The target was the iron uptake regulatory protein.

Target sequence: MEERLKCVKQQLQQSSYKLTPQREATLRVLIENESDHLSAEDVYLKVKDKAPEIGLATVYRTLELLAELKIVDKINFGDGVSRFDLKKEGEKHFHHHLVCMECGKVEEIAEDLLPKVEERVENEFNFKILDHRLTFHGICSECQQKKKEV

Starting minibinder sequence: SEVARLLRELQDILDEVRRHPGDEEALDPIIFRLSDVRRRARRLRSFELRSLIRALYELIRAALAADDDDADELEREFERARRDIDRALARAQ

Predicted complex (target, then binder):
């Protein structure tokens, strides 16, 4: 936690910004929930839960600043919101995600699910793939289980 | 149809945002209202509806971040979003 905050503080200072208490509160939520791919609204709700004096506009301005400075990525998974992820060191190039359309959770798949498709694209179309993204929209195991219990 | 009902709710939300640019106190309950629409839209297989919901979130964020230099651009974005919602609603009825 604190090492990540120190790193971001230095990144902000390099662009003449300070890590204010309001910005720190937003950043702590992002760090604490790094694997959850939070929307701006999810971030605001978690910030408000811990620091209710911090308003909606402050959280939004902080997220947009962090995205502008490339400290976070702003990602669209096609589920009706943009999500904000802290950039990771040694970021993987496999962008495969499972989006639950019941609860909104996003799971990242750490492996390339499409190697034969990629090989075929490169061979048949003489096209060098630099990157790709794959998103599945479905129902997660937790939501499937809840439907059975009802 | 349920798509049409949600699109009409998006029209109302857009009009409310447009009346209160930069007004955080007015926009806060609108965010919760839009989030409820998003939750209800999840069960529908309409990428157009989801895209419009995302556009409204982006407009609210833009409205909260906007200064006087952005007013004309923001107004054009409101007009575009309204036209898109109206066209989607006409198709759904």
């Amino acid at each position: 936690m604190e090492e990540r905050l120190k790193c971001v503080k230095q990144q902000l200072q390099q662009s003449s910004y300070k890590l204010t208490p309001q910005r720190e509160a937003t950043l702590r939520v992002l760090i604490e929930n790094e694997s959850d791919h939070l929307s701006a609204e999810d971030v605001y709700l978690k910030v408000k839960d811990k620091a209710p004096e911090i308003g909606l506009a402050t959280v939004y301005r902080t997220l947009e600043l962090l995205a502008e400075l490339k400290i976070v990525d702003k990602i669209n998974f096609g589920d009706g919101v943009s999500r904000f992820d802290l950039k990771k060191e040694g970021e993987k190039h496999f962008h495969h995600h499972l989006v639950c359309m019941e609860c909104g959770k996003v799971e990242e798949i750490a492996e390339d699910l499409l190697p034969k498709v990629e090989e075929r694209v490169e061979n048949e179309f003489n096209f060098k793939i630099l990157d790709h993204r794959l998103t599945f929209h479905g129902i997660c195991s937790e939501c499937q289980q809840k439907k059975k219990e009802v | 149809s349920e798509v049409a009902r949600l699109l009409r709710e998006l029209q109302d939300i857009l009009d409310e945002v447009r009346r209160h640019p930069g007004d955080e106190e007015a926009l806060d309950p609108i965010i919760f209202r839009l989030s409820d629409v998003r939750r209800r839209a999840r069960r529908l297989r309409s990428f157009e509806l989801r895209s419009l919901i995302r556009a409204l979130y982006e407009l609210i964020r833009a409205a909260l971040a906007a200064d006087d230099d952005d007013a004309d651009e923001l107004e054009r974005e409101f007009e575009r979003a309204r036209r898109d919602i109206d066209r989607a609603l006409a198709r759904a009825q």

All structures and binding outcomes described here were predicted computationally, and none was measured in an experiment.

The first mutant carried R42K, in helix 2 of the binder. R42 lay against target M101 and E102 and hydrogen-bonded to the E102 backbone. Once R42K was introduced, the predicted interaction weakened relative to the parent sequence, the best design so far. The mutant had no reliable pose, but lysine may have lacked the reach and hydrogen-bonding geometry of arginine.

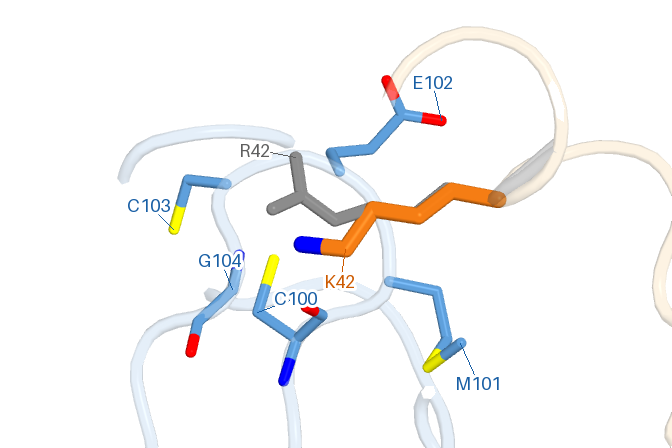
R42K overlaid on the parent pose near target M101 and E102, with the old side chain gray, the new one orange and target residues blue. In every panel, a dashed line is a polar contact in that particular model; the text goes by what most predictions agree on, which may be fewer bonds.

R38Y replaced a helix 2 arginine that formed a salt bridge with target D79, hydrogen-bonded to its backbone, and sat against target V81, near the like-charged R83. This mutant underperformed the parent sequence in the prediction. Its placement was uncertain, and losing the charge pair with D79 was a plausible cause.

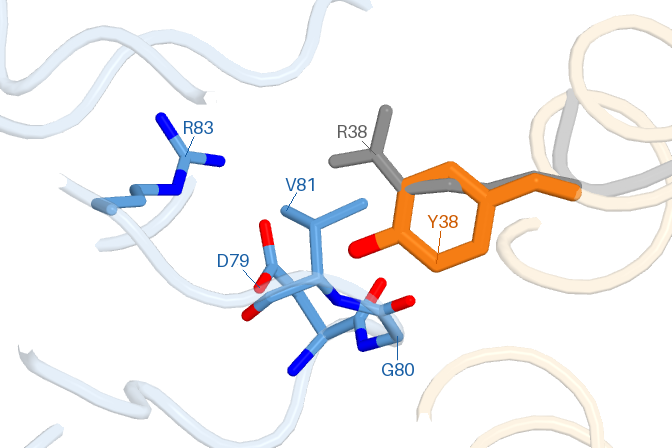
R38Y overlaid on the parent pose, with target D79, G80, V81 and R83.

A65I enlarged a helix 3 alanine that had no consistent contact with the target. Applied to this binder, it yielded a far tighter predicted complex and was carried forward. I65 rested against target R61. Elsewhere, binder I53 met target G80, while binder D28 lost its hydrogen bond to target Y44. The larger nonpolar side chain probably filled a gap beside the aliphatic stem of the target arginine.

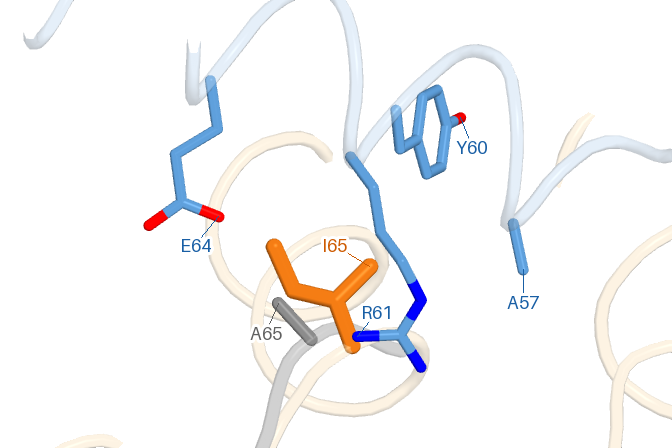
A65I with target A57, Y60, R61 and E64.

E58Y, in helix 3, removed a glutamate that made a salt bridge with target K74 and a hydrogen bond with target S82. As a result, much predicted affinity was lost. No dependable binding mode emerged, suggesting that a bulky, neutral ring could not stand in for the carboxylate at this polar site.

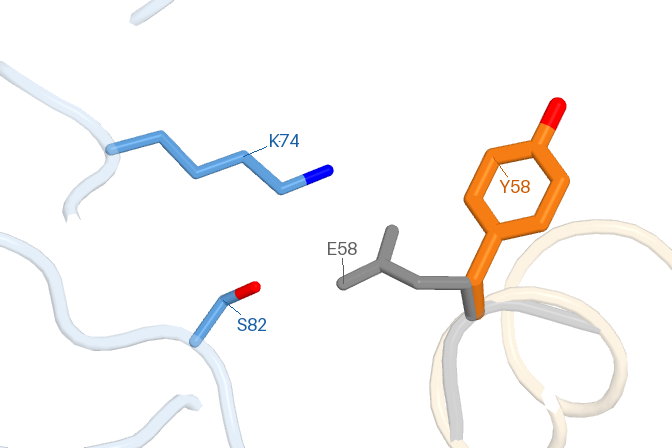
E58Y overlaid on the parent pose, with target K74 and S82.

R54H changed a helix 3 arginine that lay along target N76, G80 and V81, with a backbone-to-backbone hydrogen bond to G80 and a further hydrogen bond to S82. With histidine in place, the modelled interaction weakened sharply. H54 touched target G80, V81 and S82 and bonded to the S82 backbone, but the N76 contact and the G80 bond were gone. Binder R38 also lost its bonds to target D79. The shorter side chain apparently held this target loop less well, and new hydrogen bonds from binder E24 and D28 did not compensate.

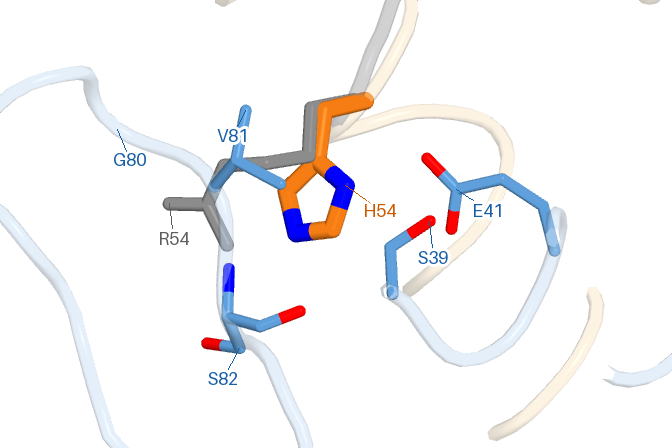
R54H with target S39, E41, G80, V81 and S82, the parent overlaid on the mutant pose.

E24W altered a helix 2 glutamate that touched target G55 and L56 and hydrogen-bonded to the L56 backbone. In the prediction, this mutant ranked far below the parent sequence. It could not be placed with confidence. Target L56 begins a helix, where exposed backbone NH groups tend to favor a carboxylate, and tryptophan presumably could not accept that bond.

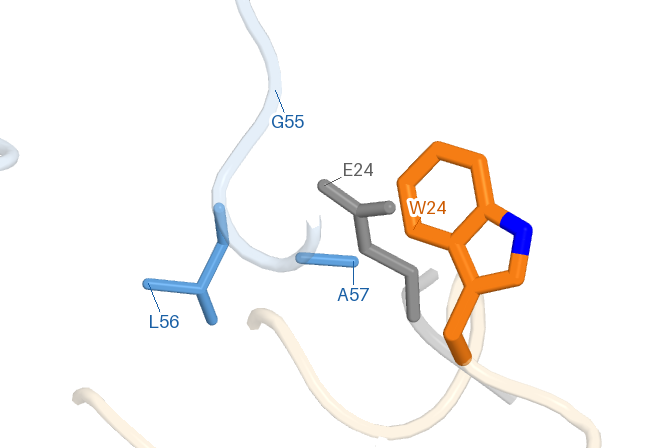
E24W with target G55, L56 and A57.

I65D put an acid in place of the helix 3 isoleucine that leaned on target R61. The mutation produced a much looser predicted binder, with no trustworthy pose. Although aspartate could in principle pair with arginine, the comparison of alanine, isoleucine and aspartate suggested that nonpolar bulk mattered more here than complementary charge.

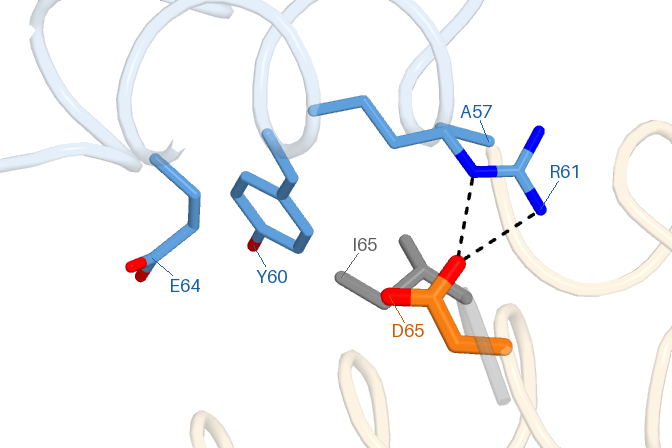
I65D with target A57, Y60, R61 and E64.

E58D shortened the helix 3 acid that bonded to target K74 and S82. Predicted affinity rose as a result, and this mutant became the parent sequence. D58 kept the S82 hydrogen bond but gave up the K74 salt bridge, which was evidently dispensable. Binder R61 gained contact with target F84, and binder I65 with target Y60, so the shorter acid may have let helix 3 settle more snugly.

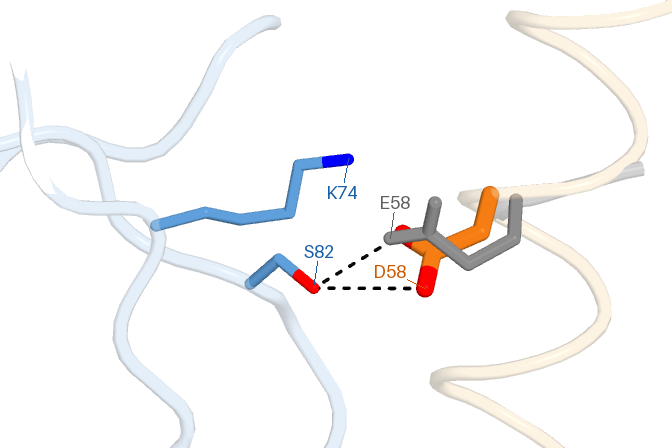
E58D with target K74 and S82.

E24R reversed the charge of the helix 2 glutamate that sat against target G55 and bonded to the backbone of target L56. Once it was introduced, the computed interaction became far weaker. The pose was unresolved. Like tryptophan, arginine offers no side-chain acceptor for a backbone NH, and its positive charge probably suited the start of a helix poorly.

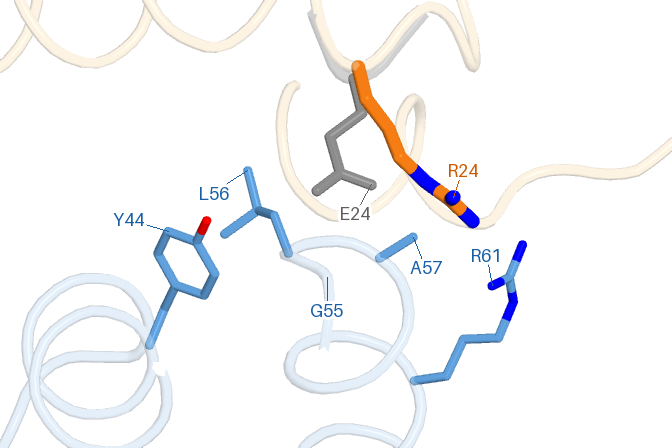
E24R overlaid on the parent pose, with target Y44, G55, L56, A57 and R61.

D58L exchanged the helix 3 aspartate, hydrogen-bonded to target S82, for a nonpolar residue of similar shape. Its predicted binding fell well short of that of the parent sequence. No convincing complex formed, pointing to a need for polar chemistry that shape alone could not meet.

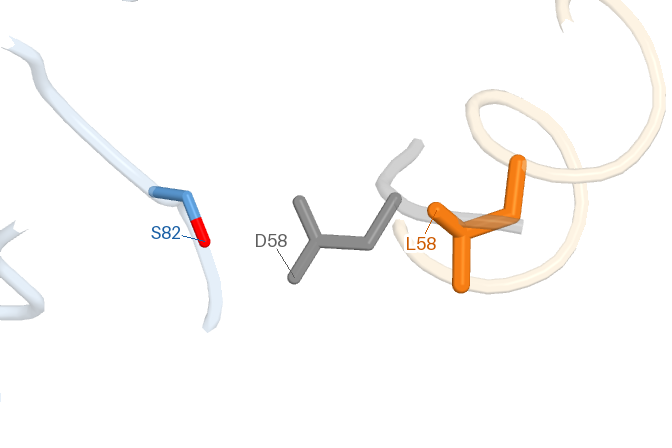
D58L with target S82.

R43K changed a helix 2 arginine that only grazed target M101 and E102. It yielded a binder predicted to be roughly equivalent to the parent sequence, which was retained. K43 just brushed target E102. With so little contact in this background, either basic residue seemed adequate.

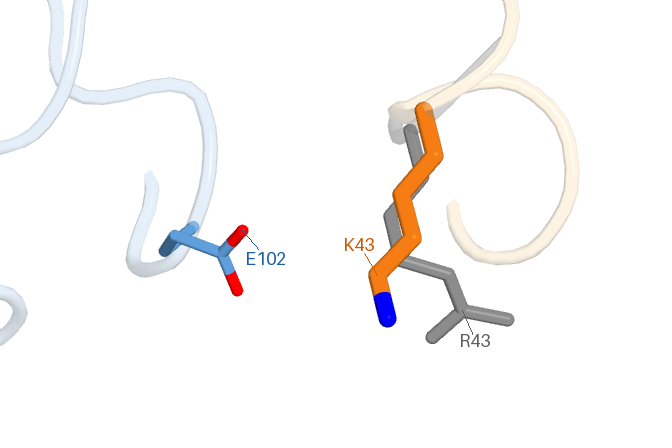
R43K with target E102.

E24D kept the charge but shortened the helix 2 side chain that reached target G55 and the L56 backbone. Predicted affinity dropped as a result. D24 hydrogen-bonded to the backbone of target A57 instead and no longer lay against G55 or L56, although binder R61 gained contact with target A40. The loss was milder than with tryptophan or arginine, suggesting that the carboxylate did part of the work and glutamate's length added to it.

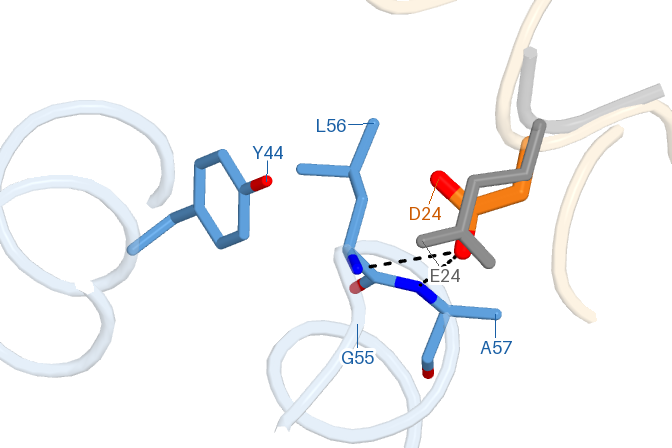
E24D with target Y44, G55, L56 and A57.

I53T made a helix 3 residue that touched target G80 smaller and more polar. With threonine introduced, the predicted interaction weakened greatly. T53 made no lasting target contact, and the binder shifted. Binder D28 now bonded to target Y44 and K48, while binder R38 lost its hold on target D79 and G80. Isoleucine may have helped keep the binder seated against that loop.

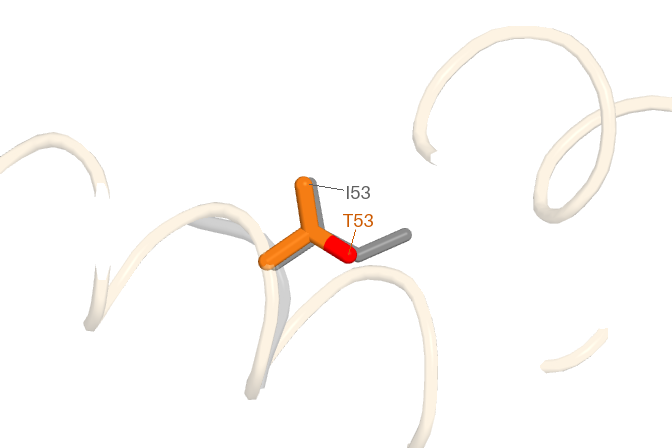
I53T with the parent overlaid on the mutant pose and no target residue near enough to draw.

D58S substituted a small hydroxyl side chain for the helix 3 aspartate that bonded to target S82. This mutant was predicted to underperform the parent sequence by a wide margin. Its position on the target was ill-defined. Being small and able to hydrogen-bond was apparently not enough at this site.

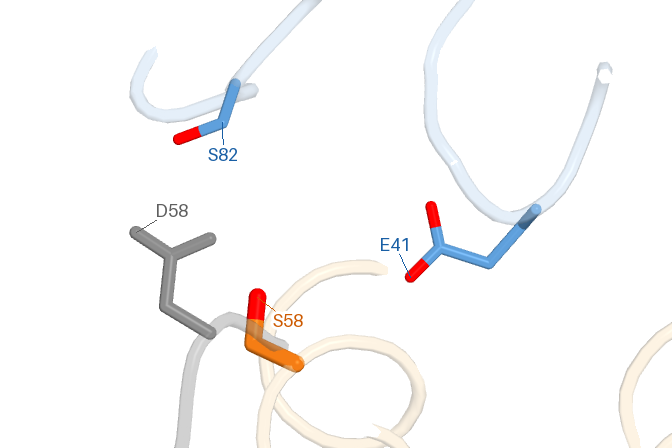
D58S with target E41 and S82.

D58Q placed a neutral amide at the same position, again replacing the partner of target S82. Applied to the parent sequence, it gave a far looser predicted binder, without a credible pose. Glutamine is close to glutamate in size, yet only the two acids had fared well here, so negative charge was the likeliest requirement.

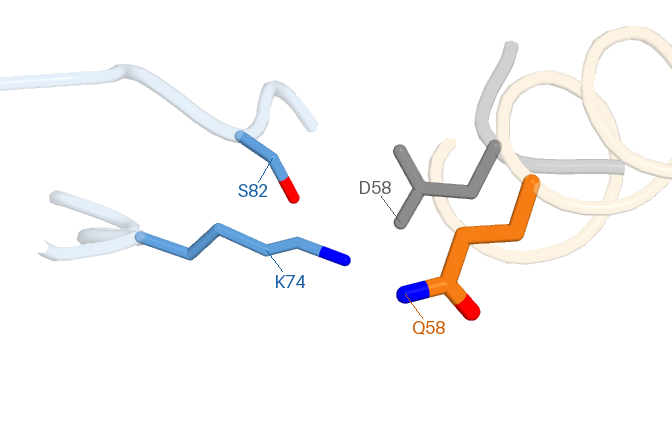
D58Q with target K74 and S82.

R50L replaced a helix 3 arginine that rested on target D79 and M101. It brought a large gain in predicted affinity and was carried forward. L50 sat against target D79 and G80, while binder I53 lost its G80 contact. Binder R42 and R43 gained hydrogen bonds to the backbones of target M101 and E102, respectively, and binder I31 regained contact with target E41. The arginine had made no salt bridge with D79, and a compact nonpolar residue probably fitted the loop better, letting helix 2 engage more fully.

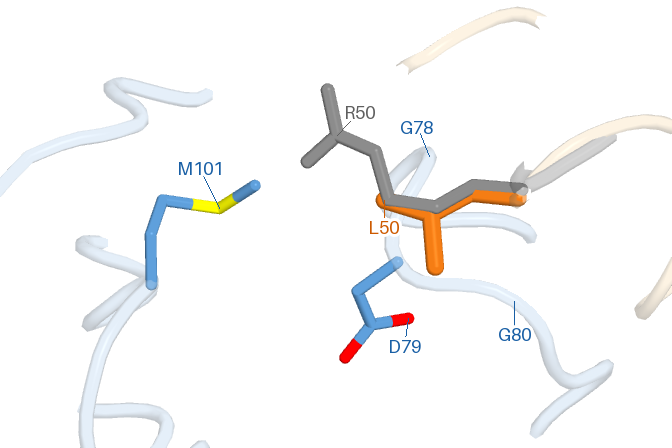
R50L with target G78, D79, G80 and M101.

I31L moved the branch point of a helix 2 side chain that contacted target E41 and L56. After this mutation, the predicted interaction persisted essentially unaltered, and the parent sequence was kept. L31 touched only E41, but binder L27 picked up target L56 and binder E24 bonded to the target A57 backbone, which may have offset the loss.

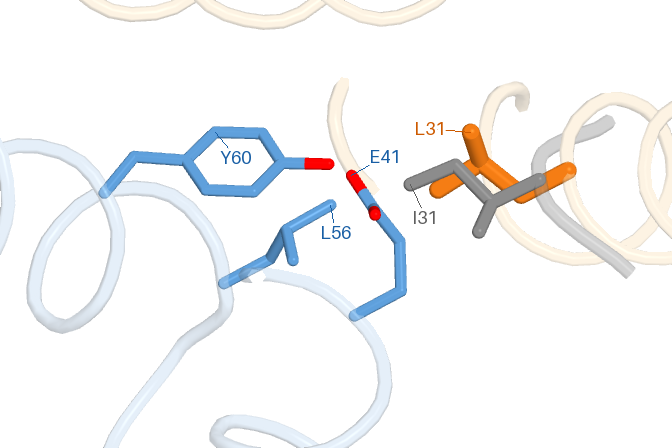
I31L with target E41, L56 and Y60.

L64V trimmed a helix 3 leucine that nestled against target L56, A57 and Y60. The mutant roughly matched the parent sequence in the prediction and was not carried forward. V64 retained A57 and Y60 but lost L56, while binder E24 traded contact with target G55 for contact and a backbone hydrogen bond with A57. A smaller nonpolar residue seemed sufficient for this patch.

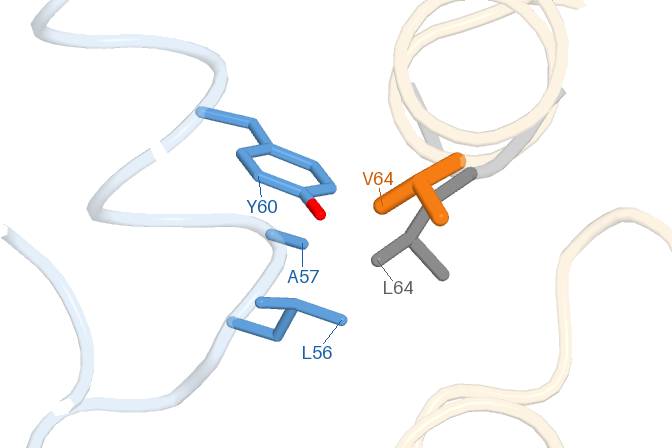
L64V with target L56, A57 and Y60.

The best design overall combined A65I, E58D and R50L. It had a confidently modelled interface and was predicted to bind far better than the starting minibinder.

Final sequence: SEVARLLRELQDILDEVRRHPGDEEALDPIIFRLSDVRRRARRLRSFELLSLIRALYDLIRAALIADDDDADELEREFERARRDIDRALARAQ

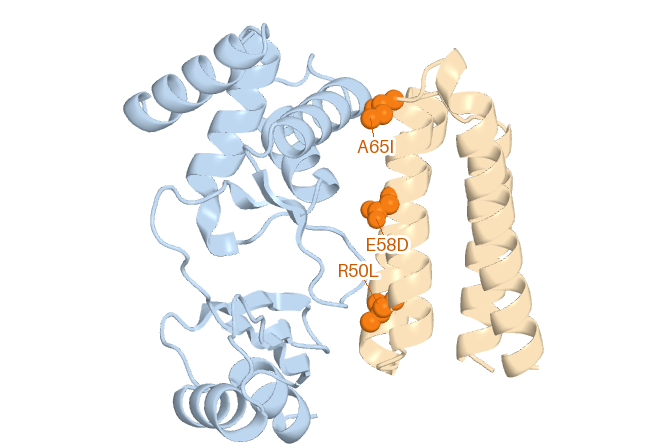
The final complex, with the target pale blue, the binder pale orange and the side chains changed by R50L, E58D and A65I as orange spheres.

Taken together, the predictions favored two precisely sized acids on the binder: glutamate at 24 for the backbone of target L56, and aspartate at 58 for target S82. They favored arginine at binder positions 38 and 54, along the target loop from N76 to S82, and at 42, against target M101 and E102, although only one alternative was tried at each. Nonpolar side chains did best at binder position 50, beside target D79 and G80, at nearby 53, and at 65, against target Y60, R61 and E64. Binder positions 31, 43 and 64 tolerated conservative changes, while binder R45, F47, Y57 and R61 contacted the target but were not varied. The predictions argued against neutral residues at 58, a shorter, aromatic or basic residue at 24, and small polar or acidic replacements such as threonine at 53 and aspartate at 65.